Client: My target is a YtkA-like domain-containing protein from Alphaproteobacteria, and I have a 94-residue minibinder for it.

Target: MELDLSTTRPSSFKKFIVSVNSSLTPIAINKIHSWEIRVKTPDGRPVNDATITIIGGMPMHQHGMPTAPRVTKNLGQGRYLLEGMKFSMTGWWELIVQIDAGSFQDNVTFNLMLR

Starting binder: MKKVREKLDELKKEYKDLKGFLPDDKEGRVEIILSIYKKNASKKEIEKISKKLEKVAKELVKELKKEGKFTIYVAPVRVLGNNLILRIRAQKLN

Predicted structure:
């Protein structure tokens, strides 16, 4: 099966709908940049009280991100500014987004294919 | 799941490098996601951290079994970038 490259996905337990958007289009290798993460409930309401962590790397290589990206701002309306994104190689990257919104916790994986 | 979360919290105090995440639902599906960050871990460091994660997982599975009957799968330790990750997947039986 082909990789799912969708930038909007339901989380694993279906507790959230999560969208990611890069400030850098197209993503250039070794260029630090930011992403916006948007978190909604399945019925479309924004989730404004989440703690979000990112684990990223290349599944086919022992290479991780050269940086440690983290959420630095809560932008309101379910939007979060993720700073410190940087990709060191072309190829398949996997990003695991973990979302803790108090009594609701979930995770979702995004795939990137960088050229 | 309260006692498993308490045990996870205790283990995080014992192992300062340990992170843990425990999503579940009302239908008895549970995941426990354990991770340890180590920048540029050597082969020996990966083996040592993997054993630590496996030990933590064993303790959490023991607590989970006290909460009820589950089907339990403990995935092998996975390296993703600078993180070592161990995922436990469980489903409560009647």
């Amino acid at each position: 099966m082909e990789l799912d490259l969708s930038t909007t996905r339901p989380s694993s337990f279906k507790k959230f709908i999560v969208s990611v958007n890069s400030s850098l289009t197209p993503i250039a290798i070794n260029k630090i940049h930011s992403w916006e993460i948007r978190v909604k409930t399945p019925d479309g309401r924004p989730v404004n009280d989440a703690t979000i962590t990112i684990i990223g790397g290349m599944p086919m290589h022992q290479h991780g991100m050269p940086t440690a990206p983290r959420v630095t701002k809560n932008l309101g309306q379910g939007r979060y500014l993720l700073e410190g994104m940087k990709f060191s190689m072309t190829g398949w990257w996997e990003l695991i987004v973990q979302i803790d919104a108090g009594s609701f916790q979930d995770n979702v994986t995004f795939n990137l294919m960088l050229r | 799941m309260k006692k498993v979360r308490e045990k996870l919290d205790e283990l995080k105090k014992e192992y300062k490098d340990l992170k843990g995440f425990l999503p579940d639902d009302k239908e008895g599906r549970v995941e426990i996601i354990l991770s340890i960050y180590k920048k540029n871990a050597s082969k020996k460091e990966i083996e040592k951290i993997s054993k630590k994660l496996e030990k933590v997982a064993k303790e959490l599975v023991k607590e989970l079994k006290k909460e009820g009957k589950f089907t339990i799968y403990v995935a092998p330790v996975r390296v993703l970038g600078n993180n070592l990750i161990l995922r436990i997947r469980a489903q409560k039986l009647n």

What is the site like?

Consultant: It spans several target strands and nearby loops, mixing nonpolar F13, I55 and I96 with polar E94, Q105 and N107. The binder meets it mainly through its own strands. Every structure and binding effect here is a computed judgement of a predicted interface, not a measurement. Each round is compared with the template, the best design so far.

Client: Does D25N weaken the interaction between binder and target?

Consultant: Yes, it is predicted to weaken it greatly. In the binder's first strand, both side chains rest against target F13, but the negative charge goes. Elsewhere, binder R5 and R87 lose hydrogen bonds to target Q105 and N107, although that need not be the cause.

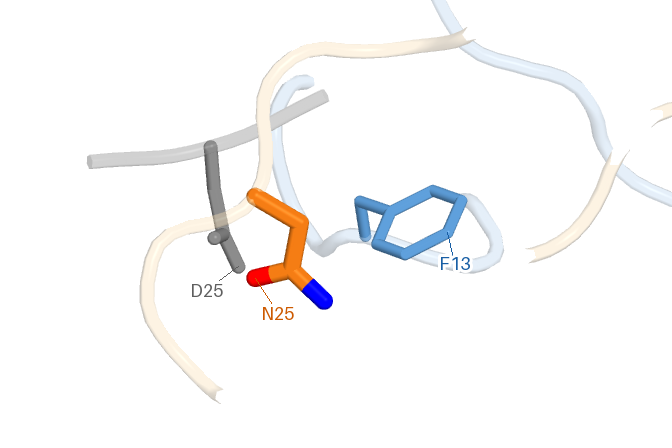
D25N beside target F13, with the old side chain gray, the new one orange and target residues blue. Only one of the repeated predictions is pictured each time, with dashes for its possible hydrogen bonds; the text counts only contacts that most of the models share.

Client: I'm thinking about F21Y. Is it worth it?

Consultant: Probably not; binding is predicted to fall steeply. Binder F21, in the first strand, lies against target Q98, I99, D100, Q105 and D106. With tyrosine there is no reliable pose, perhaps because this patch cannot accommodate the added hydroxyl.

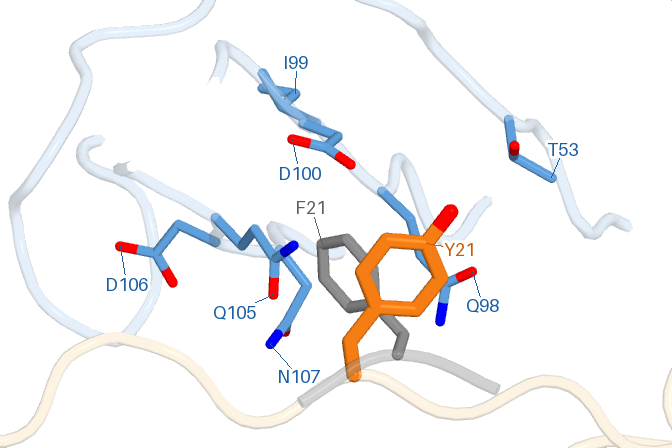
F21Y among target Q98, I99, D100, Q105 and D106.

Client: What's the verdict on L22Q?

Consultant: Unfavourable, with much weaker predicted binding. Binder L22 makes a backbone hydrogen bond to target Q105, whereas glutamine only grazes that residue. Leucine may help hold the first strand where its backbone can reach the target.

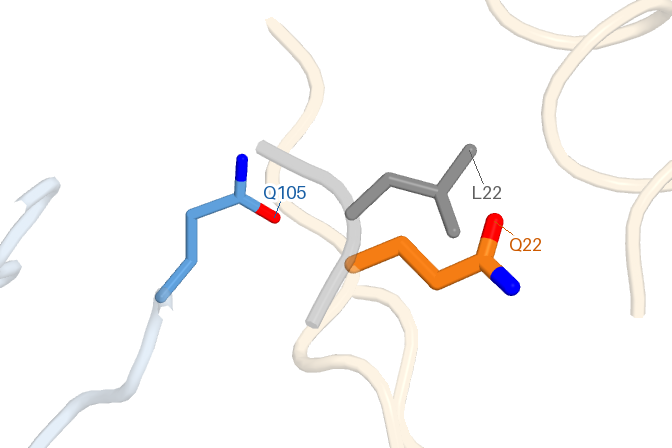
L22Q next to target Q105.

Client: How does the K19N variant compare with the template in affinity?

Consultant: It is predicted to outperform it, so K19N is carried forward. Neither residue at this first-strand position keeps a steady hold on the target, suggesting an indirect effect. Binder E31 gains a hydrogen bond to target S12, and binder L80 reaches target I55. The binder's R5 and R87 bonds vanish here too, so their loss alone hardly explains D25N.

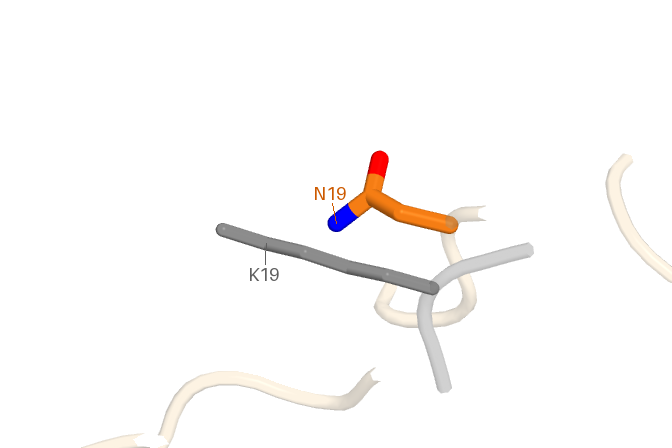
K19N, with no target residue near enough to draw.

Client: Is complex formation favoured or disfavoured by R78M?

Consultant: Strongly disfavoured, in the prediction. Binder R78, in the fourth strand, forms a salt bridge with target E94. Methionine has no charge to offer that carboxylate, which plausibly explains why the binder finds no dependable placement.

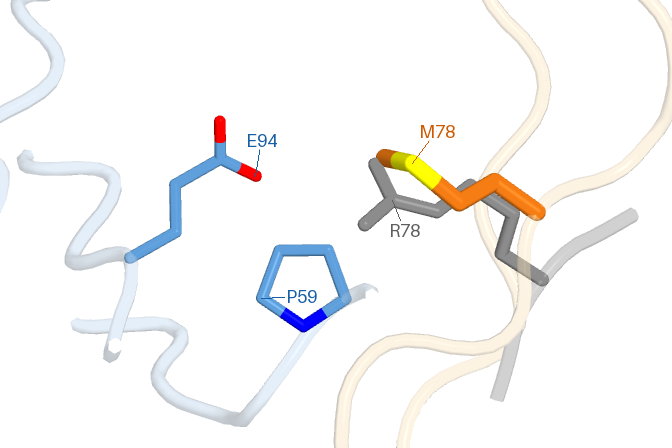
R78M near target P59 and E94.

Client: Is binding diminished in the N83V variant?

Consultant: Yes, predicted binding is greatly diminished. Both residues touch target I55 from the binder's fifth strand, so the contacts don't explain it. Branched valine might suit the local backbone less well than asparagine.

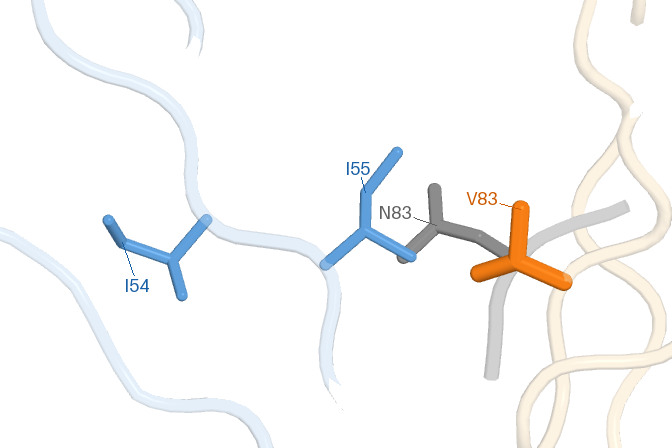
N83V beside target I54 and I55.

Client: Does Y37V weaken the interaction?

Consultant: Yes, the modelled interaction weakens sharply. Binder Y37, in the second strand, leans on target A68; with valine, the binder's position becomes uncertain. A short, branched side chain may fit poorly here, but the cause is unclear.

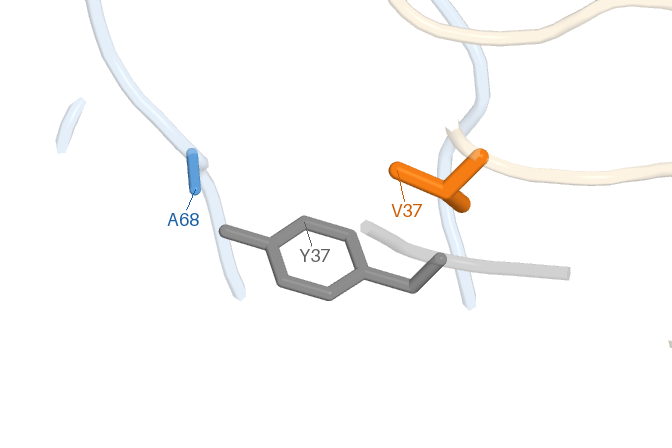
Y37V near target A68.

Client: Is P23M worth making?

Consultant: Probably, yes. A gain in binding is predicted, and it joins the template. Proline in the first strand touches target F13 and Q105; methionine keeps both and extends to D106 and N107. Its longer, flexible chain probably fills this surface better. Binder R5 and R87 also regain their hydrogen bonds, while binder L80 and I85 let go of target I55.

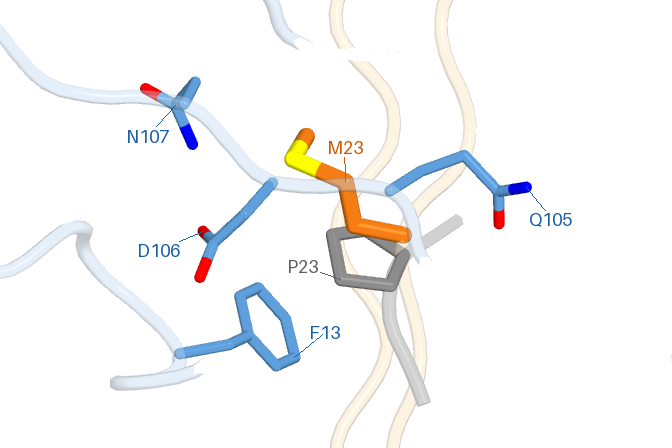
P23M among target F13, Q105, D106 and N107.

Client: What's the verdict on E31I?

Consultant: Unfavourable: weaker binding is expected. This second-strand position still touches target F13, but binder R29 loses a hydrogen bond to target S12, and binder I33 and R87 disengage from target N107. Glutamate's charge may help orient those arginines.

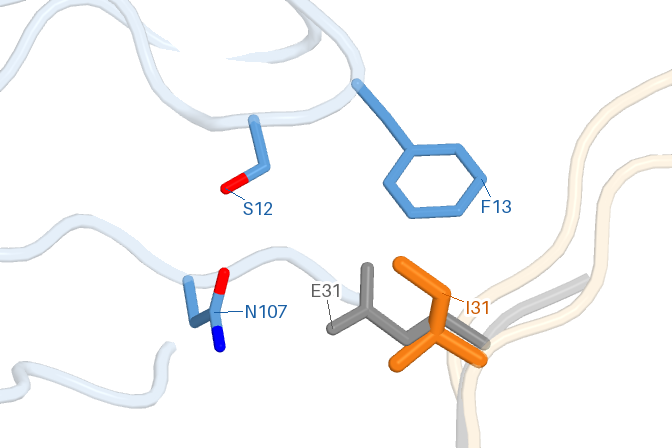
E31I with target S12, F13 and N107.

Client: How does F21L compare with the template in affinity?

Consultant: It comes out ahead in predicted affinity and is kept. Leucine retains target Q98, D100 and Q105 while giving up I99 and D106, and binder I85 returns to target I55. Taken with the tyrosine result, this suggests that a compact nonpolar side chain fits better than a ring, despite touching less.

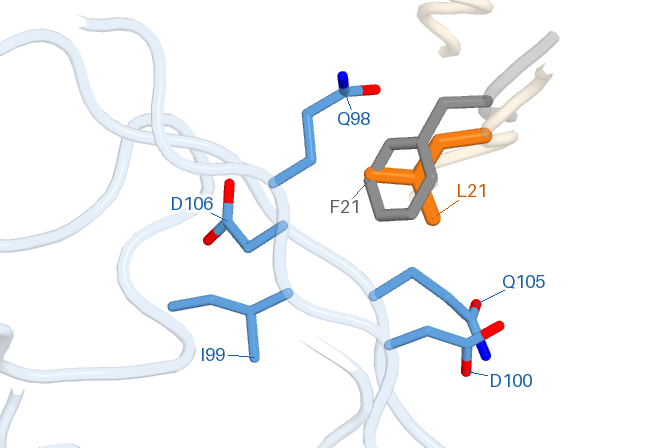
F21L facing target Q98, D100 and Q105.

Client: Is complex formation favoured or disfavoured by Y37E?

Consultant: Neither; it is predicted to be about the same, so Y37 stays. In this template the tyrosine has no lasting target contact, and glutamate only brushes target R70 without forming a salt bridge. The ring therefore seems dispensable, at least in this background.

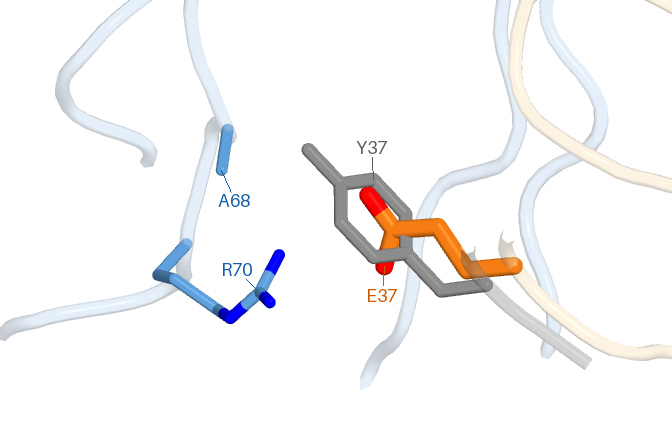
Y37E near target A68 and R70.

Client: Is binding diminished in the M23A variant?

Consultant: Yes, computed binding is diminished. Alanine keeps target F13 but no longer reaches Q105, D106 or N107, and binder R87 loses its bond to N107. New hydrogen bonds from binder N19 and E31 apparently don't compensate, supporting the idea that methionine's reach matters.

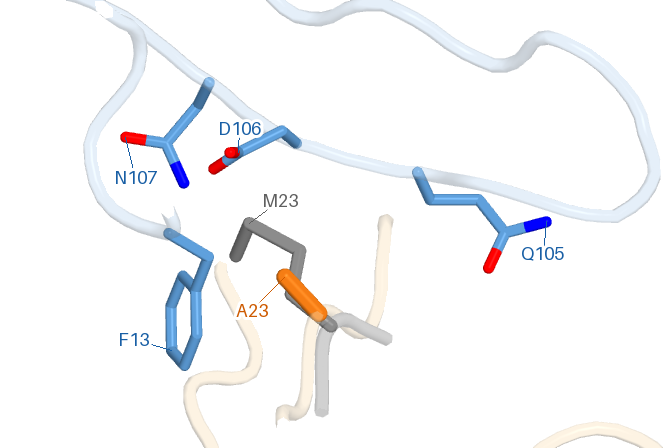
M23A with target F13, Q105, D106 and N107.

Client: Does S35L weaken the interaction?

Consultant: Yes, it is predicted to. Serine in the binder's second strand scarcely meets target I55. Leucine settles against it, but binder I85 loses its own contact there, so the added bulk may simply displace a useful neighbour.

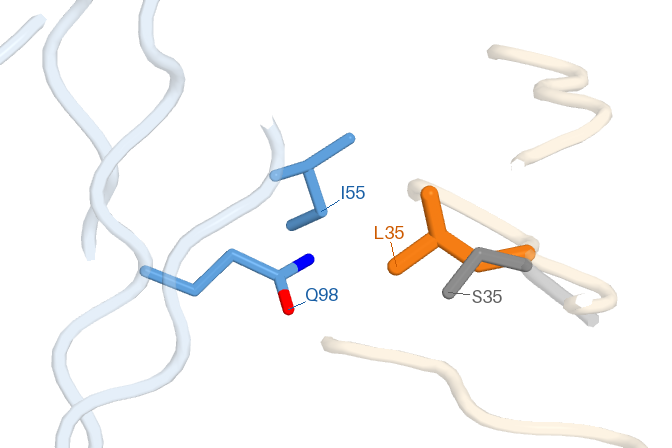
S35L beside target I55 and Q98.

Client: Would L80M be worthwhile?

Consultant: Not for binding; no real change is expected, and L80 stays. From the fourth strand, leucine covers target G57, P59, E94 and I96. Methionine trades P59 and E94 for I55 and G56, suggesting that this patch accepts either nonpolar shape.

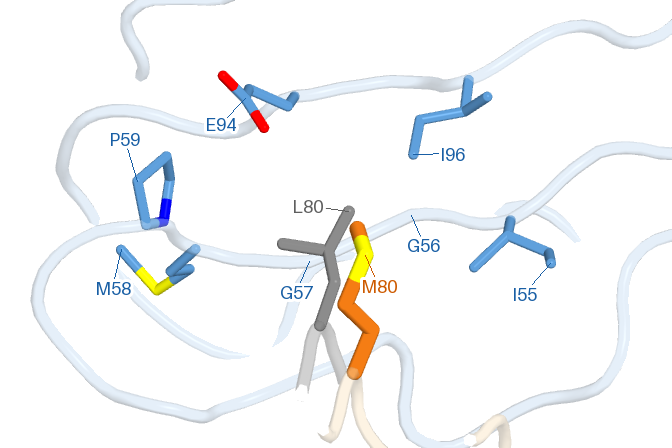
L80M over target I55, G56, G57, P59, E94 and I96.

Client: What's the verdict on D25G?

Consultant: Neutral. Predicted binding is essentially unchanged, so D25 stays. Glycine gives up most of the contact with target F13, while binder K39 gains a hydrogen bond to the backbone of target P66. This template evidently manages without the charge, so charge loss is a doubtful explanation for D25N.

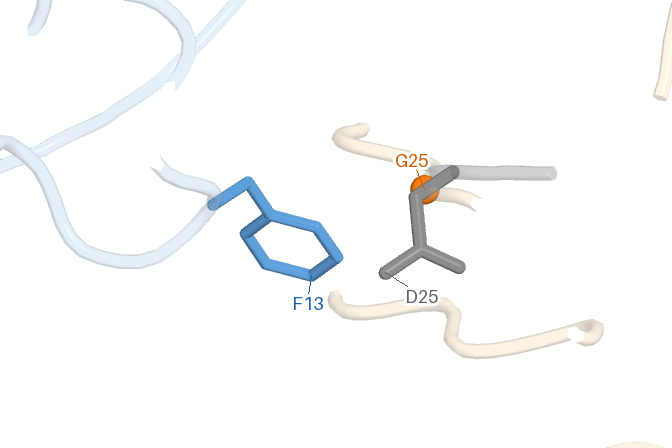
D25G next to target F13.

Client: How does the R5K variant compare with the template in affinity?

Consultant: The predictions match closely, and the template stands. Binder R5, in the first helix, donates a hydrogen bond to target Q105. The shorter lysine makes no persistent contact, so that bond seems to contribute little.

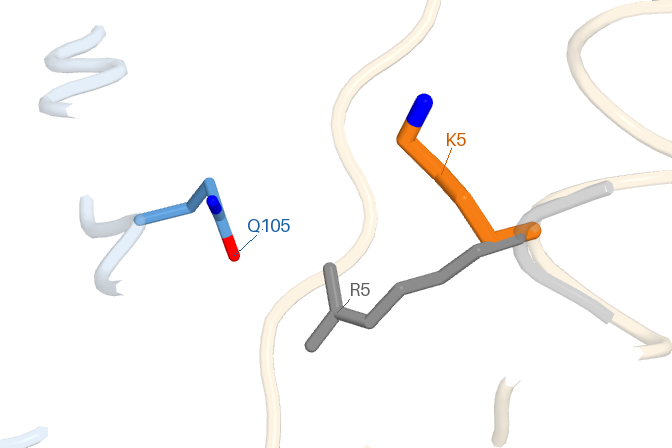
R5K near target Q105.

Client: Which design is best overall?

Consultant: The one carrying the mutations K19N+F21L+P23M. It is predicted to bind far better than the starting design, with a confidently modelled interface.

Final binder: MKKVREKLDELKKEYKDLNGLLMDDKEGRVEIILSIYKKNASKKEIEKISKKLEKVAKELVKELKKEGKFTIYVAPVRVLGNNLILRIRAQKLN

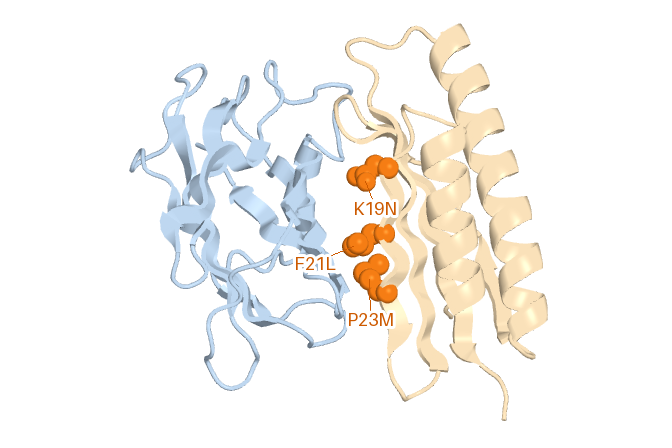
The final complex, with the target pale blue, the binder pale orange and the K19N+F21L+P23M side chains as orange spheres.

Client: What does this target want from a binder?

Consultant: The predictions favour well-sized nonpolar side chains on the binder's first strand: compact leucine at 21 against target Q98, D100 and Q105, and long methionine at 23 spanning target F13 and N107. They also favour binder R78's positive charge opposite target E94, and leucine or methionine at binder position 80 over target G57 and I96.

In support, they prefer binder N19, L22, E31, N83 and a small S35, while positions 5, 25 and 37 tolerate some replacements. They argue against tyrosine at 21, shortening 23, neutralising 78, asparagine at 25 and valine at 37. Extra hydrophobicity at binder positions 31, 35 and 83 is also disfavoured, even though nonpolar target residues lie alongside.